# Reviewing a minibinder against a bacterial putative lumazine-binding protein

The starting design is a 76-residue minibinder that lays its second and third helices, with a neighboring loop, against a putative lumazine-binding protein from bacteria.

Target sequence: MKRYLFFLLLIVSFCLHAQTEDEKAAKQAIIQFFEGFHQKDSAMMQQVVHKDIILQTTFVNKEGKAQLRTQDASGFINAVVSRAESPVWQEKILSYNVQVDGTMANVWTPYEFWLDGKFLHCGVNSFQLFKDNGQWKIIYLIDTRRKQDCKQ

Starting design: ESPEEYGKRKFRKLKKALKNGEDPDNIMDYLFRYIYLYSIYEKFKKAGLEPPYSKEDLDELKDLLMDAVDKDNKEQ

The predicted pose of the binder on its target:
Amino acid sequence: MKRYLFFLLLIVSFCLHAQTEDEKAAKQAIIQFFEGFHQKDSAMMQQVVHKDIILQTTFVNKEGKAQLRTQDASGFINAVVSRAESPVWQEKILSYNVQVDGTMANVWTPYEFWLDGKFLHCGVNSFQLFKDNGQWKIIYLIDTRRKQDCKQ
Amino acid sequence: ESPEEYGKRKFRKLKKALKNGEDPDNIMDYLFRYIYLYSIYEKFKKAGLEPPYSKEDLDELKDLLMDAVDKDNKEQ
Repeated sequence: MKRYLFFLLLIVSFCLHAQTEDEKAAKQAIIQFFEGFHQKDSAMMQQVVHKDIILQTTFVNKEGKAQLRTQDASGFINAVVSRAESPVWQEKILSYNVQVDGTMANVWTPYEFWLDGKFLHCGVNSFQLFKDNGQWKIIYLIDTRRKQDCKQ
Repeated sequence: ESPEEYGKRKFRKLKKALKNGEDPDNIMDYLFRYIYLYSIYEKFKKAGLEPPYSKEDLDELKDLLMDAVDKDNKEQ
């Protein structure tokens, strides 16, 4: 009886370690995405972005109507990394909330976006990731944008 | 329409919208249009071609964009 309990505890410990490593790796992919975004580094961003990534945003317009936009992903990334040194872009990530289930992960990041030190909007990024040959890659990103009721 | 003509047309449209104080559906629409115009400029420069607008034109447009950001922040 006590041998089975000890063996069960070892199995549970191993499973928790594997889950924790996947959570760290999924988070690190998002950290790298934003490092590349801020440094204007195409290779750094592309390393954690899947070739079939979908980019969307949603917001409530001035008429009170919900809008959904889809971006051309390759065009967006190219324009971001090619941008001038000014105005300075800053995405401030307030927290990372990670969930992993097998080869899928979600990373939920409340954020603020600042342009030349001026607040522009806040919201949340919802990242969906796929574990592609041992590497976590972003397959879908949708964000919200608003001027008020920012998190934190 | 040639890439040069396309660039000139898009530049004039954004500049007019900014100078007229037109409200975008979202202020990020103006920011994305600005960086796409900048990327067109860089593409022409990399190819050794005369860009459809100057770096000084883009600097002016950036100033107009930042005025639009200020207006957007004052509007609720």

Binder helix 2 supplies the hydrophobic center. Its Met28 lies among target Phe113, Leu120, His121 and Arg145, while its Leu31, Phe32 and Ile35 gather around target Trp89. Helix 3 runs past target Leu115, Lys118 and Leu120. Around the edges, acidic binder residues pair with target Lys62, Arg69, Lys118 and Lys147.

All structures and binding outcomes here are computational predictions and have not been measured experimentally. Each design is compared with its parent, the best design up to that point.

## D25Y + M28D

This design is expected to be a weaker binder than its parent. Binder Tyr25 gives up the aspartate's contact with target Phe59 and salt bridge to target Arg69. Binder Asp28 hydrogen-bonds to target His121 but no longer reaches Phe113 or Leu120. Either loss could account for the result.

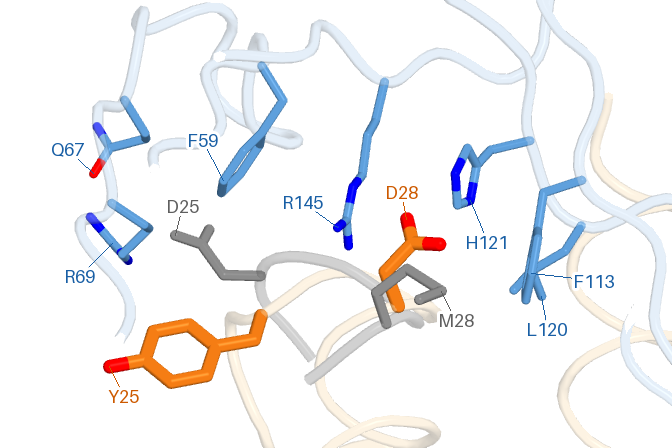
D25Y + M28D near target Phe59, Arg69 and His121, with old side chains gray, new ones orange and target residues blue. Here and below, any dashes link polar atoms that lie close in one sampled model; the discussion ignores those that don't recur across predictions.

## M28E + V69Y

A much weaker binder is expected from this pair. Binder Glu28 hydrogen-bonds to target His121 but loses Phe113, Leu120 and Arg145, while binder Tyr69 still meets target Leu120. A charge seems a poor substitute for methionine in these largely nonpolar surroundings, though the tyrosine's bulk may contribute.

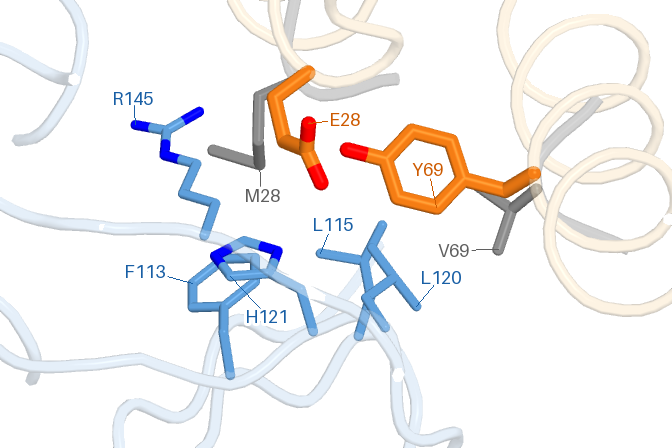
M28E + V69Y beside target Phe113, Leu120, His121 and Arg145.

## N26M + I27S

These replacements are expected to make a weaker binder. Binder Met26 extends along target Arg145, Arg146 and Lys147, but binder Ser27 loses target Leu120. The pose shifts, and binder Asp25 and Asp29 lose their salt bridges to target Arg69. The added contacts apparently do not compensate.

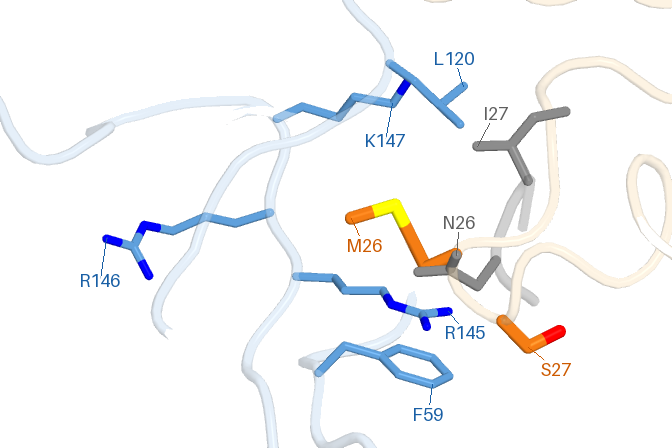
N26M + I27S with target Phe59, Leu120, Arg145 and Lys147.

## I35V + N73S

The expectation here is a weaker binder. The shorter binder Val35 stays against target Ala79, Arg83 and Trp89 but loses Val80. Binder Ser73 lacks the asparagine's hydrogen bonds to target Lys147 and the Phe119 backbone, which may loosen the end of helix 3.

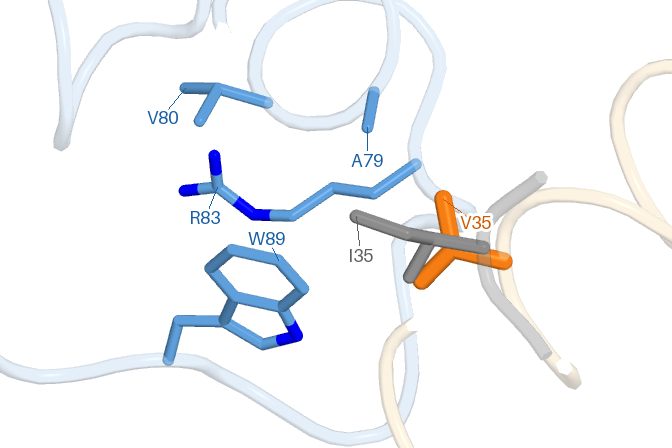
I35V among target Ala79, Val80, Arg83 and Trp89.

## I35T + D63K

This design is expected to be a stronger binder, and it becomes the parent. Binder Thr35 keeps target Ala79, Arg83 and Trp89 and loses Val80, as valine does, while binder Phe32 gains target Ala79. Binder position 63 has no steady target contact before or after. The contacts do not clearly explain the gain, and neither replacement can take sole credit.

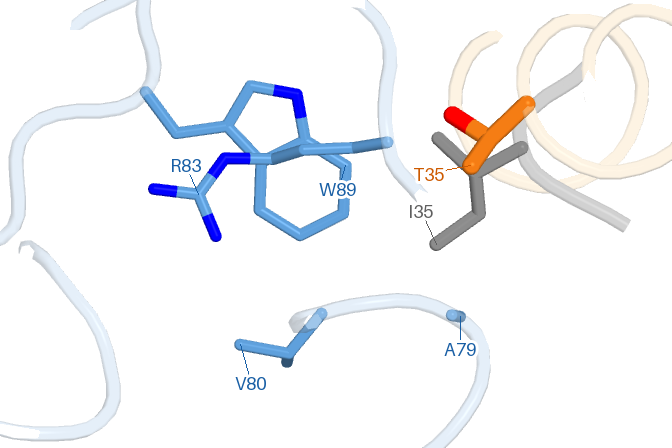
I35T among target Ala79, Val80, Arg83 and Trp89.

## N26Y + D70Q

Against the new parent, this pair is expected to give a weaker binder. Binder Tyr26 keeps target Phe59 and reaches Arg145, which binder Met28 no longer touches. Neutral binder Gln70 forfeits the aspartate's salt bridge to target Lys118. Both the lost charge pair and competition for the arginine are plausible costs.

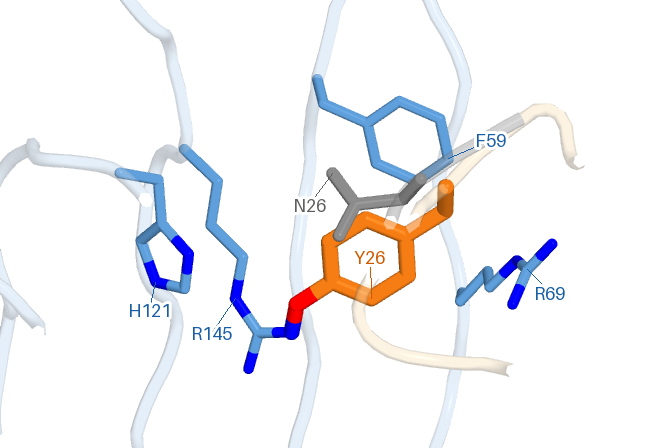
N26Y near target Phe59, Arg69, His121 and Arg145.

## I27V + V69S

The result is expected to be a weaker binder. Binder Val27 still rests against target Leu120, but binder Ser69 only grazes it. With both side chains smaller and one now polar, the target leucine probably has less hydrophobic cover.

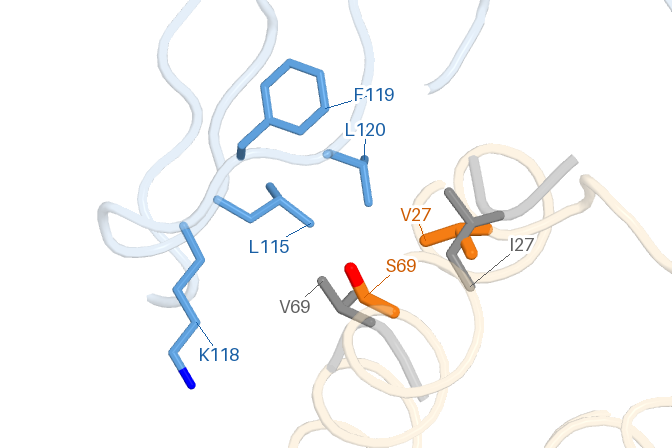
I27V + V69S around target Phe119 and Leu120.

## N26T + I27L

A stronger binder is expected, and both replacements are carried forward. Binder Thr26 meets target Phe59 and binder Leu27 meets target Leu120, just as their predecessors do. The residues may fit better where the loop enters helix 2, but the unchanged partners leave the cause open.

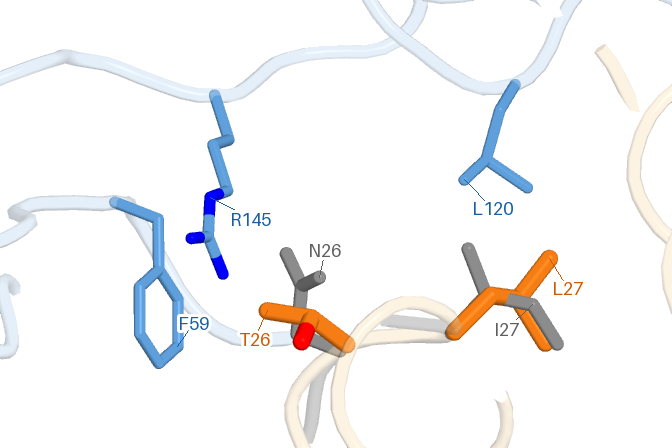
N26T + I27L beside target Phe59, Leu120 and Arg145.

## L31V + F32M

This design is expected to bind about as well as the parent, which is retained. Binder Val31 loses target Phe113, and binder Met32 loses target Phe76 and Ala79. Both remain against target Trp89, which binder Met28 now also reaches. The center seems to tolerate some rearrangement among nonpolar side chains.

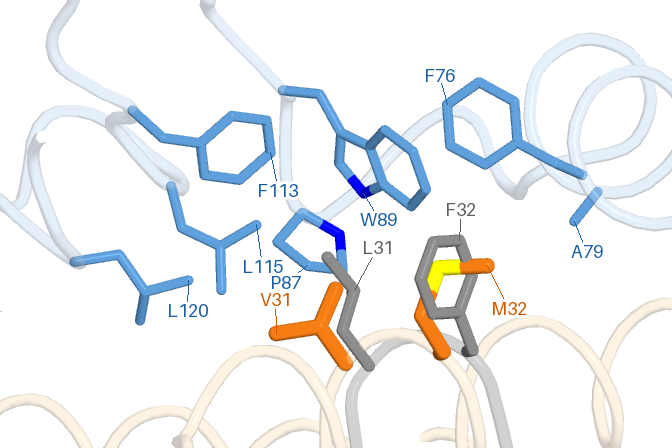
L31V + F32M with target Phe76, Ala79, Trp89 and Phe113.

## D25K + L27R

Together these are expected to yield a weaker binder. Binder Lys25 reverses a charge that pairs with target Arg69, and binder Asp29 loses its bridge there too. Binder Arg27 keeps target Leu120 but sits close to the like charge of target Lys147. This basic stretch of the target probably repels added positive charge.

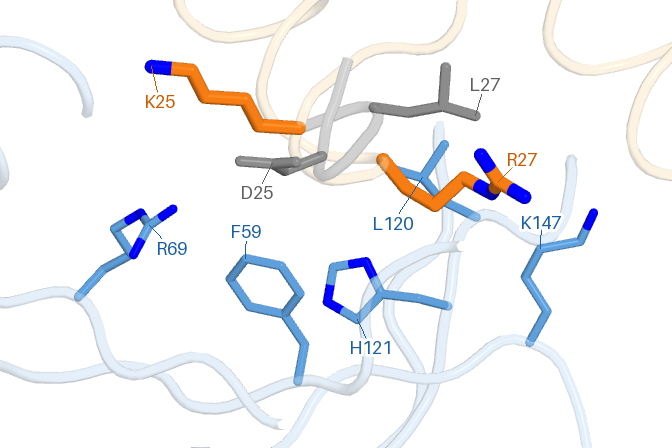
D25K + L27R near target Phe59, Arg69, Leu120 and Lys147.

## Y38I + D72V

This combination is expected to be a much weaker binder. Binder Ile38 loses the tyrosine's contacts with target Arg83 and Ala84. Binder Val72 still touches target Lys147 but cannot form a salt bridge. Separate parts of the interface suffer at once, which may explain the size of the drop.

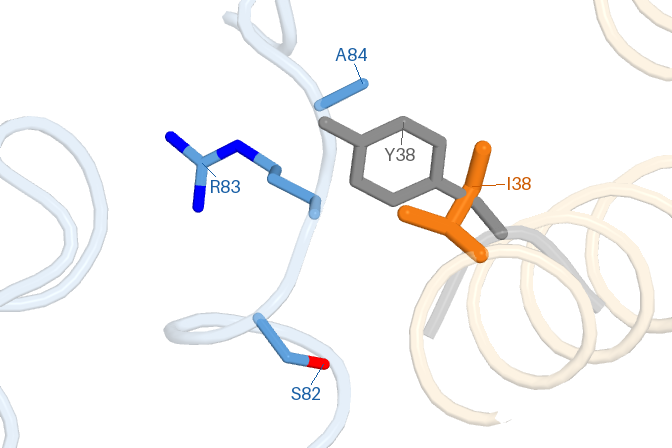
Y38I beside target Ser82, Arg83 and Ala84.

## Y38L + M66Y

Here too, a much weaker binder is expected. Binder Tyr66 keeps the methionine's partners and adds a hydrogen bond to target Asp116. Binder Leu38, however, leaves target Arg83 and only brushes Ala84. Both aliphatic replacements suggest that binder Tyr38's ring matters, although neither is tested alone.

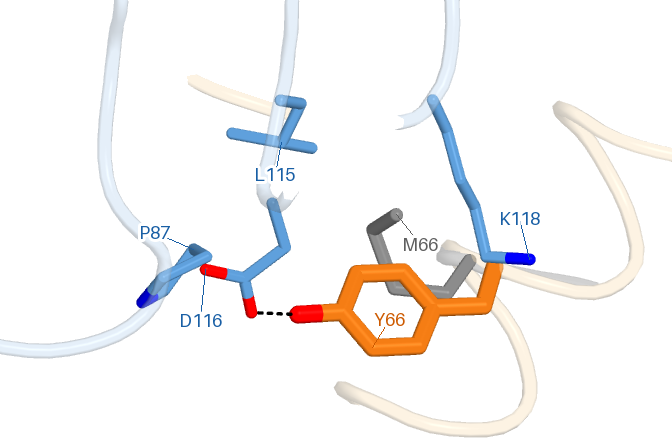
M66Y with target Pro87, Leu115, Asp116 and Lys118.

## L31P + T35D

The design is expected to be a far weaker binder. Binder Asp35 gains hydrogen bonds to target Trp89 and the Ala84 backbone but loses Ala79. Binder Pro31 and Met28 both lose target Phe113. Proline lacks a backbone amide hydrogen and may distort helix 2, while partly burying an aspartate could add to the cost.

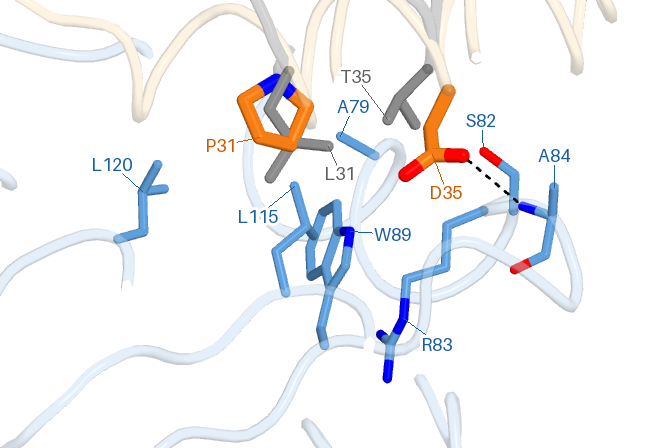
L31P + T35D near target Ala79, Ala84, Trp89 and Leu115.

## T26S + F32Y

Expected binding is essentially unchanged, and the parent stays. Binder Ser26 slips off target Phe59, while binder Tyr32 loses target Phe76 but holds Ala79 and Trp89. As with methionine at binder position 32, the target Phe76 contact appears dispensable.

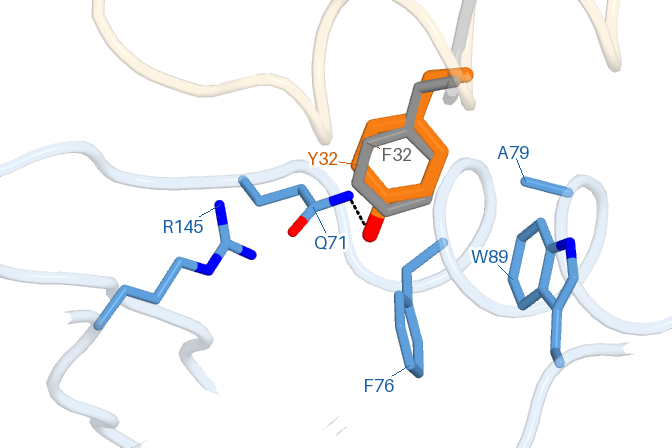
F32Y among target Gln71, Phe76, Ala79 and Trp89.

## M28Q + K62H

These replacements are expected to produce a weaker binder. Binder Gln28 hydrogen-bonds to target His121 and Arg145 but loses Phe113 and Leu120. Binder His62 keeps target Ser86 and Pro87 without the lysine's salt bridge to Asp116. The new hydrogen bonds seem insufficient to offset the lost nonpolar contact and charge pairing.

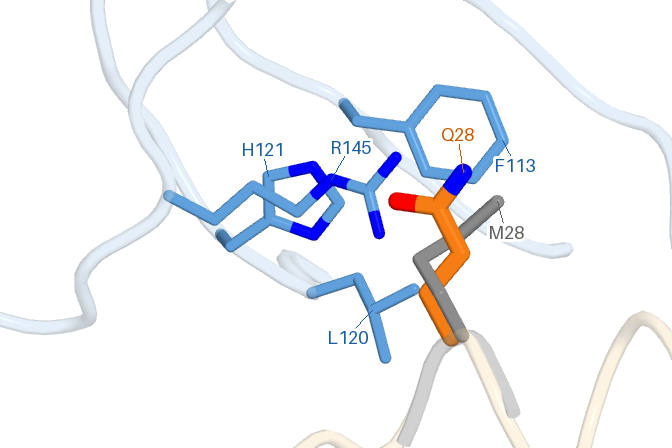
M28Q among target Phe113, Leu120, His121 and Arg145.

## L31Y + K62Y

A far weaker binder is expected from the two tyrosines. Binder Tyr31 meets target Pro87 and Leu115 but loses Trp89 and Phe113, suggesting that its ring does not fit the leucine's place. Binder Tyr62 trades the salt bridge to target Asp116 for a hydrogen bond.

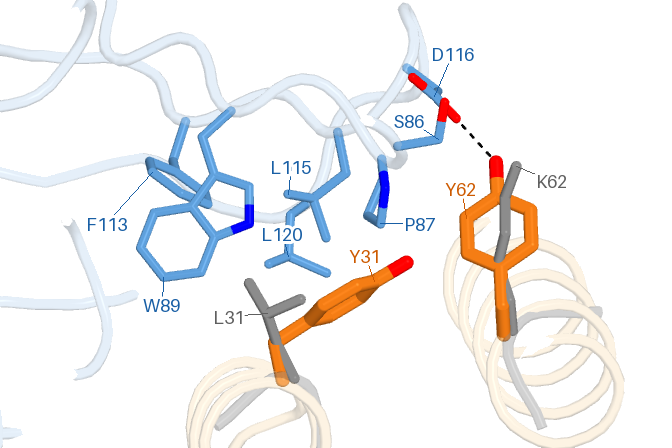
L31Y + K62Y near target Pro87, Trp89, Phe113 and Asp116.

## M28S + T35L

This pair is expected to make a much weaker binder. Small binder Ser28 retains only target Arg145, probably leaving empty space beside Phe113 and Leu120. Binder Leu35 restores contact with target Val80, which does not rescue the design. Binder Lys62 also loses its bridge to target Asp116.

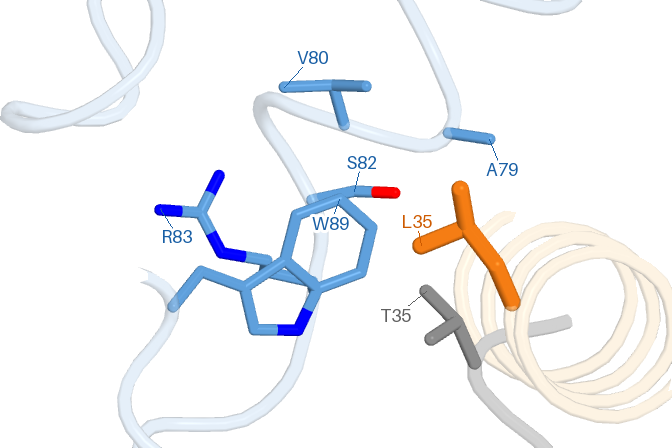
T35L beside target Ala79, Val80, Arg83 and Trp89.

## D23L + N73D

Relative to the parent, a weaker binder is expected. Binder Leu23 removes a salt bridge to target Lys62. Binder Asp73 might seem suited to target Lys147, yet it hardly engages that residue and lacks the hydrogen bond to the target Phe119 backbone. Unlike aspartate, asparagine has a side-chain donor, which may matter here.

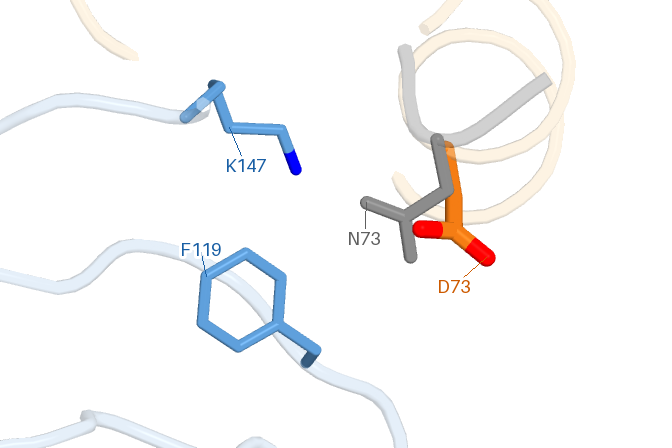
N73D with target Phe119 and Lys147.

## M28D + N73W

This design is expected to be a much weaker binder. Binder Asp28 forms a salt bridge with target Arg145 but leaves Phe113, Leu120 and His121. Binder Trp73 leans on target Lys118 and Phe119 without the asparagine's hydrogen bonds. The binder loop also loses contacts with target Phe59 and Arg69, so the disturbance appears to spread.

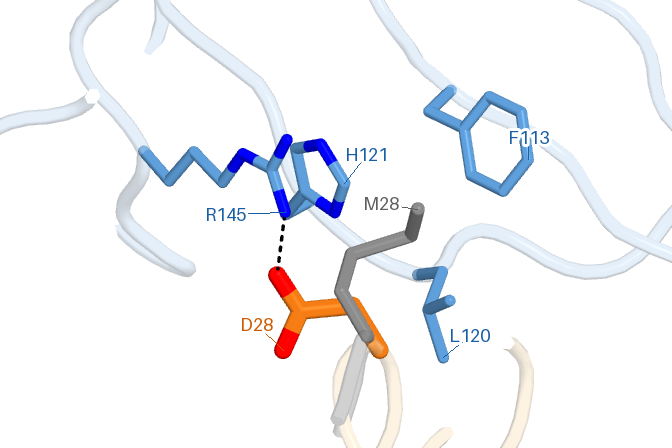
M28D near target Phe113, Leu120, His121 and Arg145.

## The final design and what the target wants

The best design overall carries N26T + I27L + I35T + D63K. It is expected to be a stronger binder than the starting design, and its interface is predicted with confidence.

Final sequence: ESPEEYGKRKFRKLKKALKNGEDPDTLMDYLFRYTYLYSIYEKFKKAGLEPPYSKEDLDELKKLLMDAVDKDNKEQ

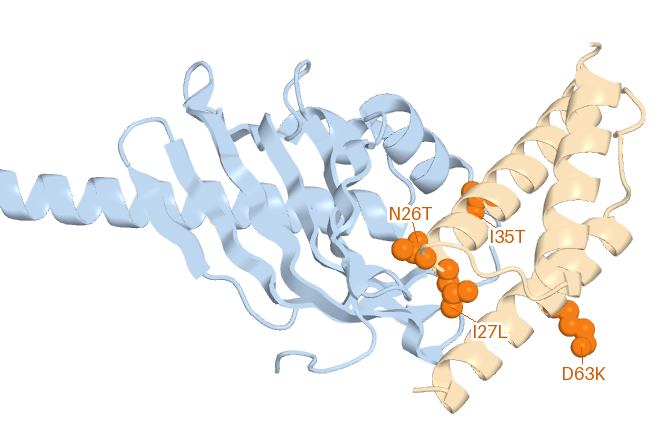
The final complex, with the target pale blue, the binder pale orange and side chains that differ from the start as orange spheres.

Because replacements come in pairs, preferences at single positions are inferences. The predictions favor a nonpolar center, with binder Met28 reaching target Phe113 and Leu120, and binder Leu27 and Val69 also covering that leucine. Against target Trp89, they favor a modest aliphatic residue at binder position 31 and accept phenylalanine, methionine or tyrosine at 32. Threonine is the best-supported choice at binder positions 26 and 35, as is tyrosine at 38, against target Arg83 and Ala84.

At the rim, the predictions favor complementary charges: binder Asp23 with target Lys62, binder Asp25 and Asp29 with target Arg69, binder Asp70 with target Lys118, binder Asp72 with target Lys147, and binder Lys62 with target Asp116. They also favor the amide of binder Asn73, which hydrogen-bonds to target Lys147 and the Phe119 backbone.

On the binder, the predictions disfavor polar or acidic residues at 28, proline or tyrosine at 31, aliphatic residues at 38, and positive charge at 25 and 27. Designs that gain a hydrogen bond or salt bridge while giving up the central nonpolar contacts are consistently expected to be weaker binders.